Side-chain requirements of a helical minibinder against UbiE

A helical glutamate forms a focal point of the site studied here, offering both a negative charge for pairing and a short hydrocarbon stem for packing. It belongs to the ubiquinone/menaquinone biosynthesis C-methylase UbiE of Tepidibacillus, of which the sequence used may represent one domain.

Target sequence: MGHRFDPIHAGKLNNEERRKMLPPDKVLQYLDLKKEDTVLDLGAGTGYFSIPIAKLVKKVISVDVSEEMLDHLKQELEREKIDNIETILHEIETLPFNDRIADKVILSLVLHEVKDLNQTIREIRRVLHPKGKLLVIEWEKKISKSGPPIEERLESFQLKRVLEDNYFQVSLKRINPDQYLLIGELKKD

Starting binder, 65 residues: MSLFERARALYRAFKRTRDPRRKRRLYRAFLPYYERFMRTARNSRERRNANAMLEIMEAELRELE

Modelled complex:
């Protein structure tokens, strides 16, 4: 039947398509990663960003609500002998971390899933070091081959304003037609 | 058991076995529950959880060719 939900259209890019649209070496430039950084990957999934980040920094903390994704990530860590990623099975609207534990925070294609956007952003601000950077990757609010239904997407300028209302200075970047990047730095008092 | 829990049980059995023929059988048994769940999924989080299982199984089966 042509009416069944297509797995590609179920809000997920396959690995080959993801590597074309969001290559880690291009995307991660916006985080200005340093070898001594602790990086928080919120909605880490199976480690698309966590794994390449771990090769560049001191520590990665990978948070996801999906036990299945994190179990798969753990298997990859053993296979590749990566020892500086910690996995945390947790929601991202409230974070089980102390203030200022992260030098960098990344949310890739996950912020549209949260129940309380402002609460989530306040928690990100709390755990981010004052001189740290935030990278948000989200779907353009338009028709595309992949991605969640349009009504579930976060429009780029609206999300930018929400970040700014939560004390971030924000730059908007585009490297492909279907996603946008928001790079946030905490405003100085 | 919910549709998601039924799918997850088949996924976990898929992950426990090393037998390629059993993996393929479990994958085929998983698909109807996945498809029914996806028709009733309410938001992107629910869809992402089910899609994680599907994608992992399909990737492993491709490696077994």
């Amino acid at each position: 039947m042509g009416h069944r939900f297509d797995p590609i259209h179920a809000g997920k890019l396959n690995n080959e398509e993801r590597r074309k649209m969001l290559p880690p070496d291009k995307v991660l430039q916006y985080l200005d990663l340093k070898k001594e950084d602790t990086v928080l990957d919120l909605g880490a999934g199976t480690g698309y960003f966590s794994i390449p980040i771990a090769k560049l920094v001191k520590k990665v903390i990978s948070v996801d609500v999906s036990e299945e994704m994190l179990d798969h990530l753990k298997q990859e860590l053993e296979r590749e002998k990566i020892d500086n990623i910690e996995t945390i099975l947790h929601e991202i609207e409230t974070l089980p971390f102390n203030d200022r534990i992260a030098d960098k925070v990344i949310l890739s294609l996950v912020l549209h899933e949260v129940k309380d956007l402002n609460q989530t952003i306040r928690e990100i601000r709390r755990v981010l070091h004052p001189k740290g950077k935030l990278l948000v990757i989200e779907w353009e609010k338009k028709i595309s081959k992949s991605g969640p239904p349009i009504e579930e997407r976060l429009e780029s300028f609206q999300l930018k304003r929400v970040l700014e209302d939560n004390y971030f200075q924000v730059s908007l970047k585009r490297i492909n037609p279907d996603q946008y990047l928001l790079i946030g730095e905490l405003k100085k008092d | 058991m919910s549709l998601f829990e039924r799918a997850r049980a088949l996924y976990r059995a898929f992950k426990r076995t090393r037998d390629p023929r059993r993996k393929r059988r479990l994958y085929r048994a998983f698909l109807p529950y996945y498809e029914r769940f996806m028709r009733t999924a309410r938001n992107s989080r629910e869809r992402r959880n089910a899609n994680a299982m599907l994608e992992i199984m399909e990737a492993e089966l491709r490696e077994l060719e």

All structures are computed, and each effect described reflects a model's assessment of the predicted interface rather than a measurement.

The glutamate is the target's Glu68, initially met by Arg8, Tyr11 and Arg12 of the binder's first helix and Met53 of its third. The third helix also presents Arg45, Arg47 and Arg48 to other acidic target residues. Each trial alters the incumbent, the best binder so far, and is compared with it.

Trial 1 combines Lys15→Leu, Met53→Tyr and Ile56→Asn, and is strongly disfavored by the calculation. In the incumbent, these binder residues respectively hydrogen-bond to the target's Gln75, pack against its Glu68 and lie against its His72. The variant cannot be placed with confidence, so its contacts are unknown and no single substitution can be blamed.

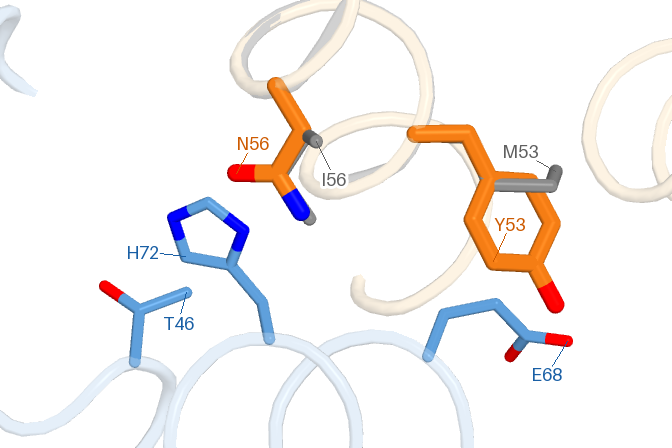
Ile56→Asn and Met53→Tyr, laid onto the earlier pose near target Thr46, Glu68 and His72, with old side chains gray, new ones orange and target residues blue. Dashes in these pictures mark polar contacts in a single prediction; a bond that most other predictions lack is treated as absent in the text.

Trial 2 introduces Lys15→Ala, Arg22→Glu, Ala41→Ser and Ser44→Gly, and predicted affinity is much lower. Binder positions 22 and 41 make no lasting contact before or after. Alanine cannot reach the target's Gln75, while glycine at 44, in the third helix, gives up the hydrogen bonds to target Glu152. The binder shifts and loses its salt bridges from Arg8 and Arg47, which new contacts elsewhere apparently fail to offset.

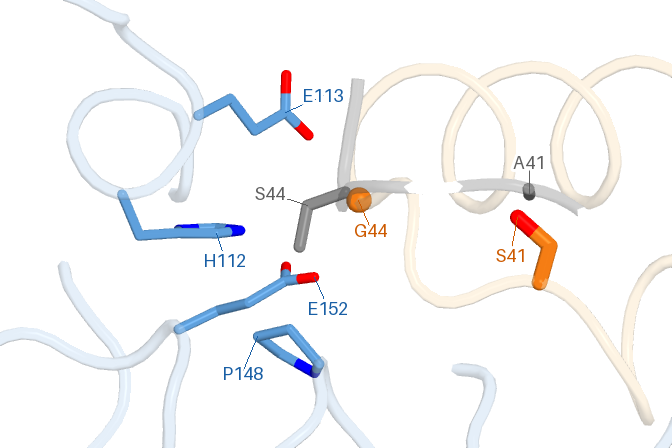
Ser44→Gly and Ala41→Ser, with target His112, Glu113, Pro148 and Glu152.

In trial 3, Arg45→Lys alone is predicted to be severely damaging. Lysine still packs on the target's Val65, but the salt bridge to target Glu93 disappears and the pose moves, drawing binder Arg47 off target Pro149. Since the charge is unchanged, arginine's reach and broad guanidinium group probably matter here.

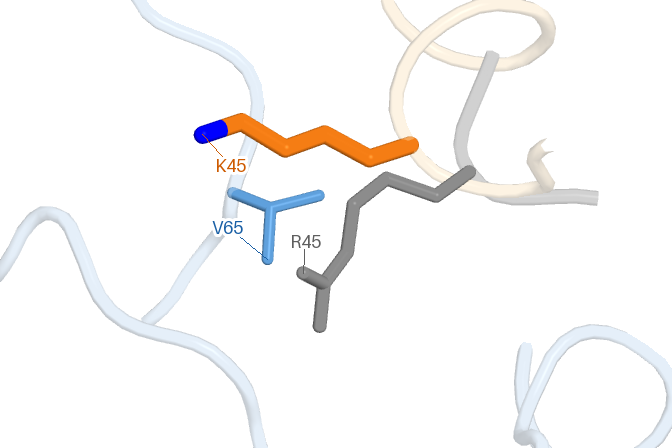
Arg45→Lys beside target Val65, with the old binder laid onto the new pose.

Trial 4 tests Met53→Phe, which is computed to be favorable. Methionine packs only on the target's Glu68, whereas phenylalanine covers Met69 as well, and binder Arg12 now also packs on Glu68. A rigid, nonpolar ring plausibly suits the glutamate stem and neighboring methionine, enough to outweigh lost salt bridges to target Glu93 and Asp64. This variant becomes the incumbent.

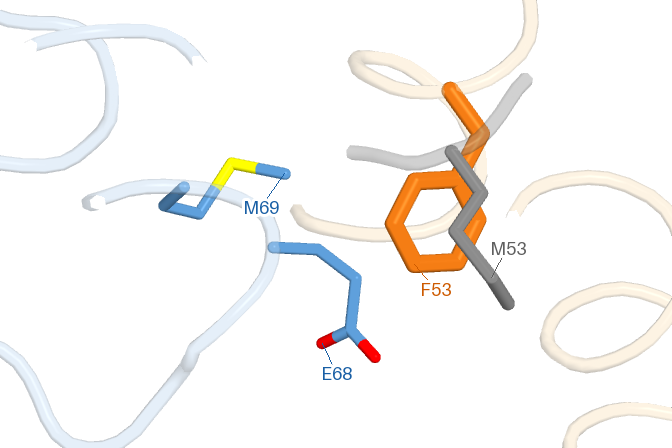
Met53→Phe, with target Glu68 and Met69.

Arg8→Ala, in trial 5, is predicted to be tolerated, with no appreciable change. Alanine gives up the packing and salt bridge with the target's Glu68 and only grazes it. That bridge thus seems dispensable, perhaps because other binder residues surround the same glutamate. The incumbent keeps Arg8.

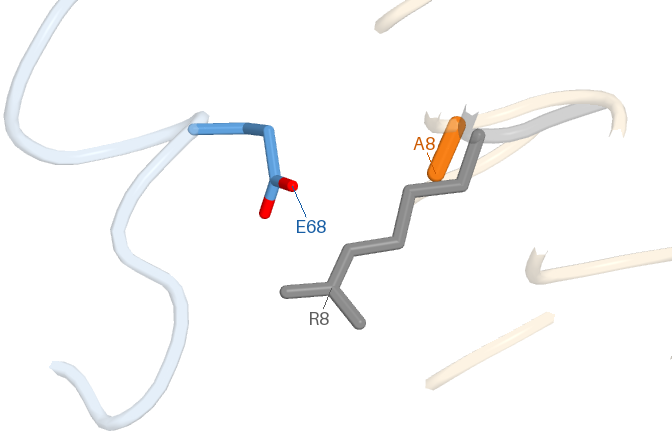
Arg8→Ala, with target Glu68.

Trial 6 brings together Arg36→Glu, Ser44→Ala and Asn49→Ile, and the result is expected to be a stronger binder. Position 36, in the second helix, stays clear of the target. Alanine at 44 gives up a hydrogen bond to target Glu152, while isoleucine at 49 packs on target Ser66, which asparagine only brushed. Binder Arg48 regains its bridge to target Asp64. Better packing and helix propensity may both contribute, though the effects cannot be separated. All three substitutions are carried forward.

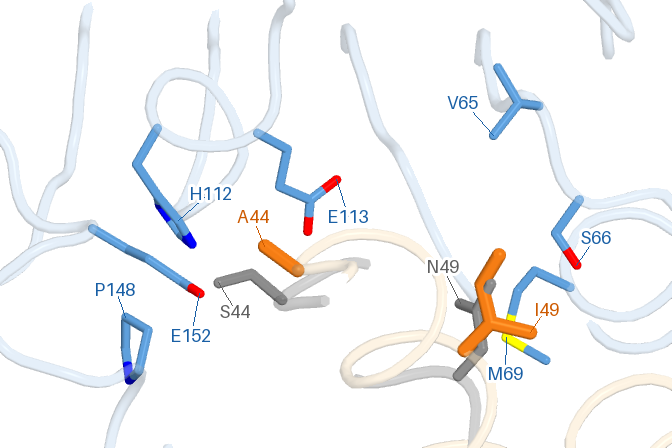
Ser44→Ala and Asn49→Ile, with target residues including Ser66, Met69, Glu113 and Glu152.

With Leu31→Val in trial 7, predicted affinity is essentially unchanged. Leucine, in the second helix, has no stable target contact, and valine makes only a glancing one with the target's Ile8. The incumbent is retained.

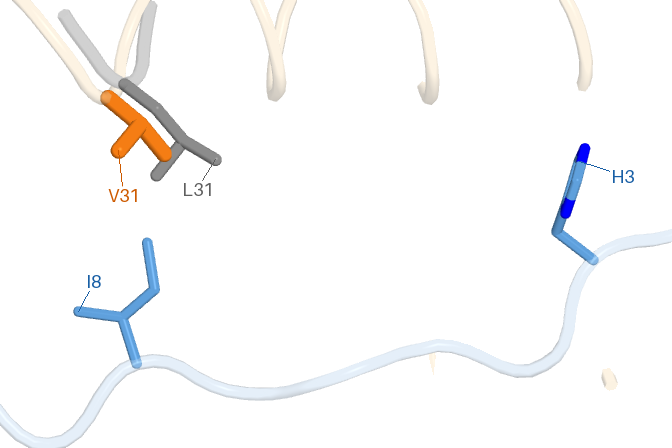
Leu31→Val, with target His3 and Ile8.

Trial 8 repeats Leu31→Val alongside Phe37→Leu, Ala52→Gly and Leu54→Ala, a set favored by the calculation. Valine now packs on the target's Ile8, while position 37 remains outside the interface. In the third helix, glycine at 52 largely withdraws from target Met69, and position 54 moves from target His9 to Lys12. Binder Glu55 gains a salt bridge to target Arg18, and Ala44 and Arg45 pack on target Glu113. Smaller side chains may let the helix settle closer, although no one change can be credited and valine alone made no difference. All four enter the incumbent.

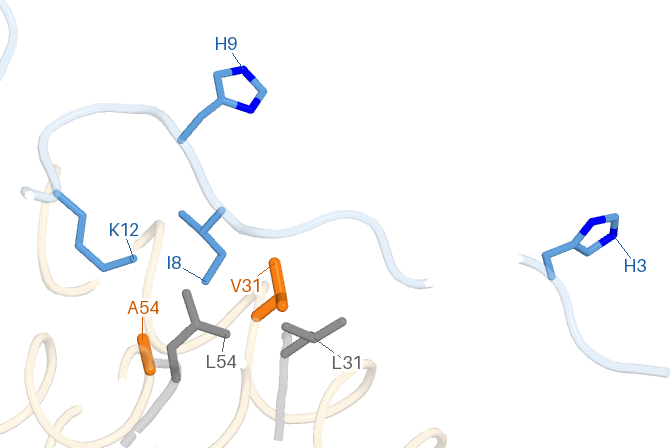
Leu54→Ala and Leu31→Val, with target His3, Ile8, His9 and Lys12.

Trial 9 makes Lys15→Glu, Ile56→Val, Leu61→Asn and Arg62→Lys, and is computed to be unfavorable. Glutamate preserves the hydrogen bond to the target's Gln75, and position 62 remains peripheral. Isoleucine at 56 by now spans target Thr46, Met69 and His72, but the shorter valine reaches only His72. Asparagine at 61 abandons target Phe5, as does binder Glu58. Reduced nonpolar packing is a likely cause, and the incumbent stands.

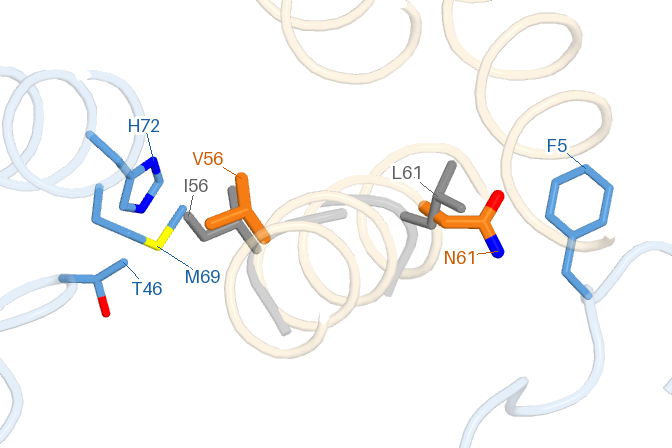
Ile56→Val and Leu61→Asn, with target Phe5, Thr46, Met69 and His72.

The combination of Tyr11→Glu, Lys15→Ala, Arg48→Tyr and Leu61→Ala in trial 10 is expected to be a far weaker binder. Glutamate at 11 still packs on the target's Glu68 but brings like charges together. Tyrosine at 48 replaces salt bridges to target Asp64 and Glu113 with packing and a hydrogen bond to Asp64. Alanine at 15 loses target Gln75, although alanine at 61 still meets target Phe5. The pose shifts, plausibly because the binder now complements the acidic surface poorly.

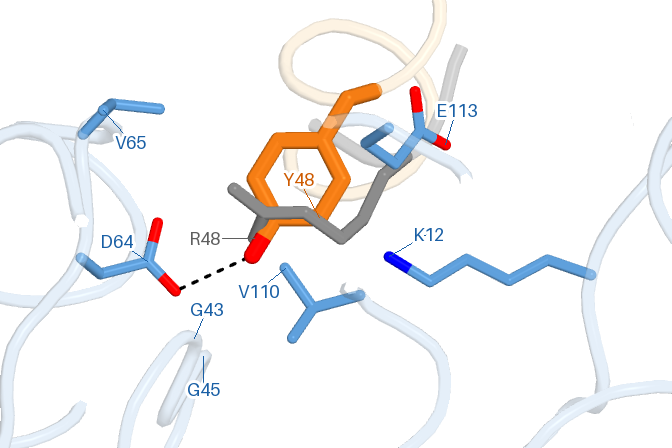
Arg48→Tyr, with target residues including Asp64, Val65, Val110 and Glu113.

Trial 11 comprises Arg8→Asn, Arg45→Lys, Arg47→Met and Glu65→Trp, and the calculation disfavors it heavily. The arginines' salt bridges to the target's Glu68, Glu113 and Glu152 all vanish as the binder moves. Tryptophan at the binder's terminus packs on target Phe5 but loses glutamate's hydrogen bond to its backbone. Arg45→Lys was damaging alone in an earlier background and may explain much of the result.

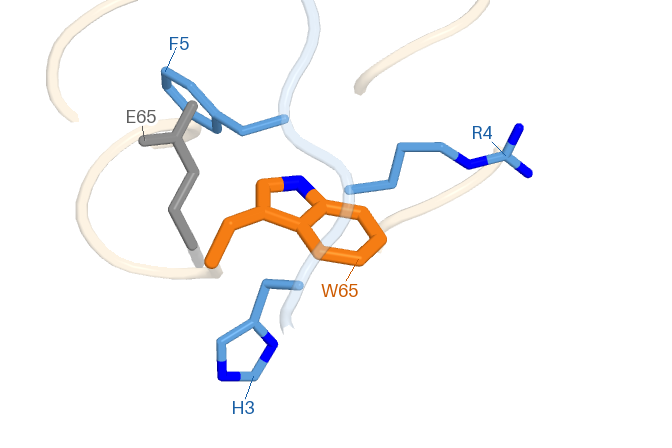
Glu65→Trp near target His3, Arg4 and Phe5, with the old binder laid onto the new pose.

For Tyr34→Phe, Glu55→Gln and Ile56→Phe, in trial 12, predicted affinity is far lower. Without its hydroxyl, binder residue 34 no longer packs on the target's Ile8. Neutral glutamine at 55 loses both the salt bridge to target Arg18 and the hydrogen bond to target Thr46. Phenylalanine at 56 keeps isoleucine's partners, yet contacts loosen elsewhere, so its bulk may add to the cost of the lost charge pair.

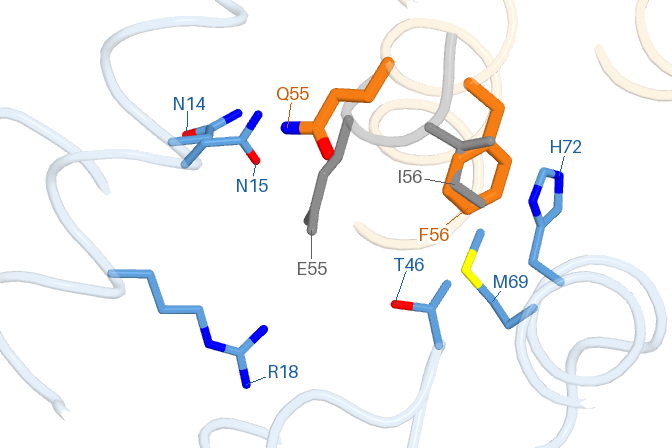
Ile56→Phe and Glu55→Gln, with target residues including Arg18, Thr46, Met69 and His72.

Trial 13 applies Val31→Thr, Arg47→Glu, Ile56→Gln and Leu61→Phe, together predicted to be highly damaging. Glutamate at 47 turns a salt bridge with the target's Glu152 into a like-charge approach and leaves target Pro149. The polar residues also pack less, with threonine losing target Ile8 and glutamine keeping only target His72. Phenylalanine at 61 fails to hold target Phe5. Repulsion and poorer packing probably act together.

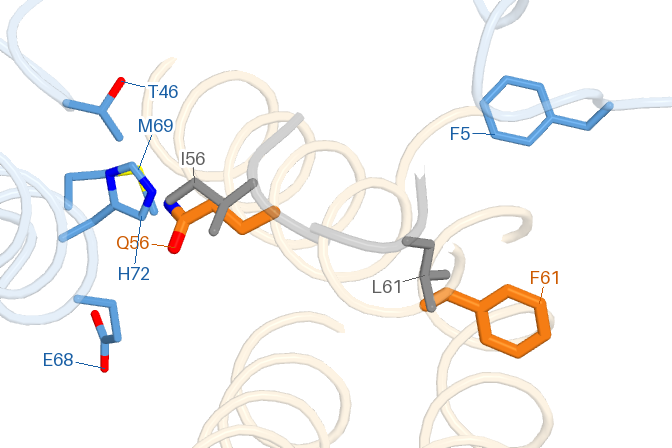
Ile56→Gln and Leu61→Phe, with target Phe5, Thr46, Glu68, Met69 and His72.

Trial 14 isolates Arg48→Glu, which is computed to be very unfavorable. Arginine bridges the target's Asp64 and Glu113 and packs on its Val110. Glutamate loses these interactions and sets its own negative charge against Glu113. Together with the uncharged tyrosine of trial 10, this suggests that the acidic recess calls for a long cationic side chain.

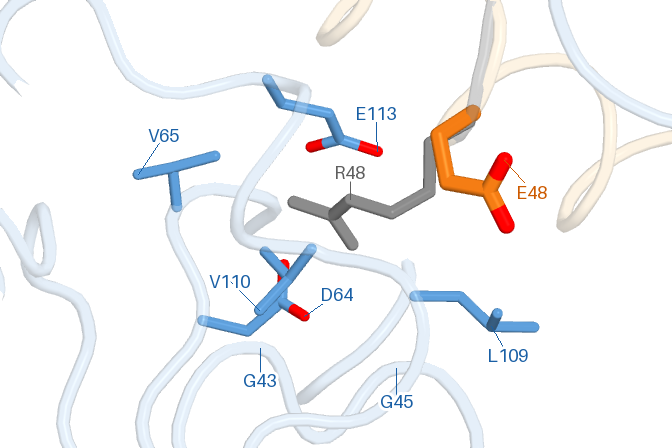
Arg48→Glu, with target residues including Asp64, Leu109, Val110 and Glu113.

In trial 15, Ala44→Ser, Phe53→Tyr and Ala54→Leu are expected to yield a much weaker binder. Serine exchanges packing on the target's Glu113 for hydrogen bonds to its Glu152. Tyrosine keeps phenylalanine's packing and adds a hydrogen bond to target Glu68, and leucine, like alanine, rests on target Lys12. These contacts do not explain the decline, but they show that added hydrogen bonds need not improve a prediction.

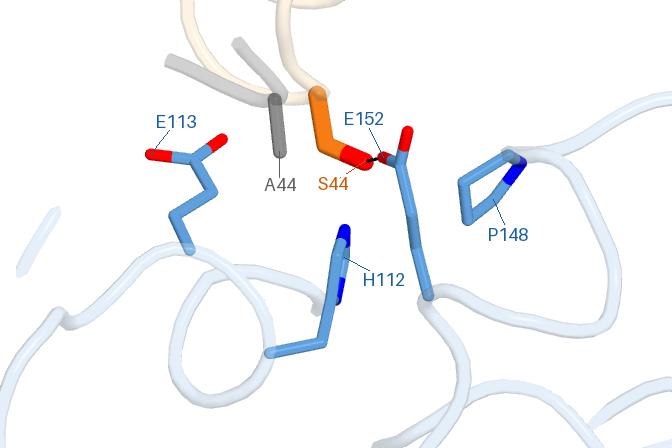
Ala44→Ser, with target His112, Glu113, Pro148 and Glu152.

Glu58→Asp, in trial 16, is neither favored nor disfavored by the calculation. Glutamate packs on the target's Phe5 and Pro7, hydrogen-bonds to its Ile8 backbone and pairs with its Lys12. The shorter aspartate instead packs on target Ile8, Gly11 and Lys12 and bonds to the Lys12 backbone, while other binder contacts with Phe5 lapse. This loop seems to accept either arrangement, and the incumbent keeps glutamate.

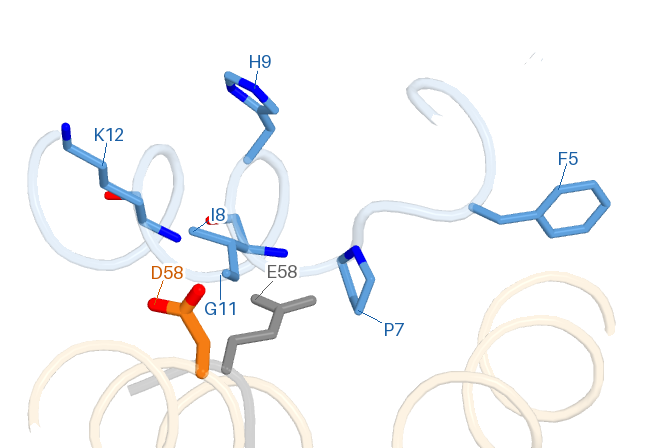
Glu58→Asp, with target residues including Phe5, Pro7, Ile8, Gly11 and Lys12.

Trial 17 joins Arg45→Tyr, Ile56→Glu, Glu58→Lys and Leu61→Tyr, and predicted affinity is sharply lower. The changes remove the cation paired with the target's Glu113, put a charge where isoleucine packed on target Met69, reverse the charge facing target Lys12 and enlarge the residue against target Phe5. Any could be disruptive, but no reliable pose emerges to distinguish them.

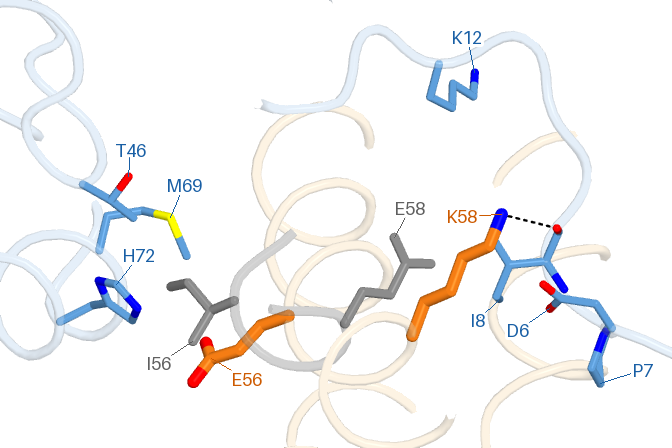
Glu58→Lys and Ile56→Glu, with target residues including Ile8, Lys12, Thr46, Met69 and His72.

The best design is therefore that of trial 8, which has a confidently modelled interface and is predicted to bind far more strongly than the starting design. It carries Leu31→Val, Arg36→Glu, Phe37→Leu, Ser44→Ala, Asn49→Ile, Ala52→Gly, Met53→Phe and Leu54→Ala.

Final binder: MSLFERARALYRAFKRTRDPRRKRRLYRAFVPYYEELMRTARNARERRIANGFAEIMEAELRELE

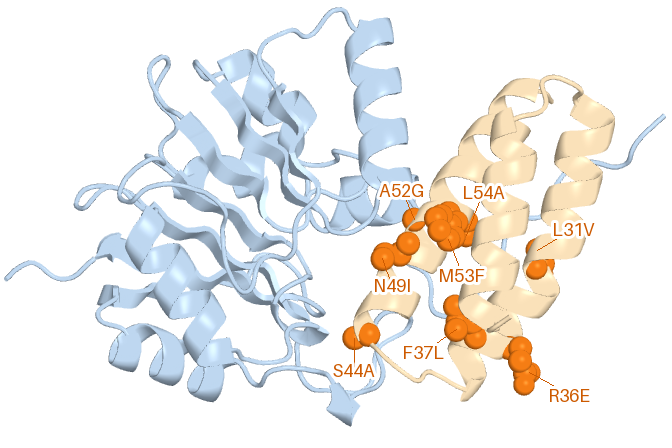
The final complex, with the target pale blue, the binder pale orange and side chains that differ from the start as orange spheres.

The predictions favor a binder whose third helix carries most of the interface, with arginines at 45, 47 and 48 facing the target's Asp64, Glu113 and Glu152. Evidence is most direct at 45, where even lysine falls short, and at 48, where charge reversal is costly. Phenylalanine at 53 is preferred to methionine over target Glu68 and Met69, whereas the salt bridge from binder Arg8 appears optional.

Evidence from combined substitutions is less certain. It favors isoleucine at binder positions 49 and 56, small residues at 44, 52 and 54, and glutamate at 55 opposite target Arg18. The target's Phe5 and Ile8 are covered by binder Tyr27, Val31, Tyr34 and Leu61, with either acidic residue tolerated nearby at 58. The predictions argue against placing acids beside the target's carboxylates, shrinking or making polar the side chain at 56, and trading nonpolar packing for extra hydrogen bonds.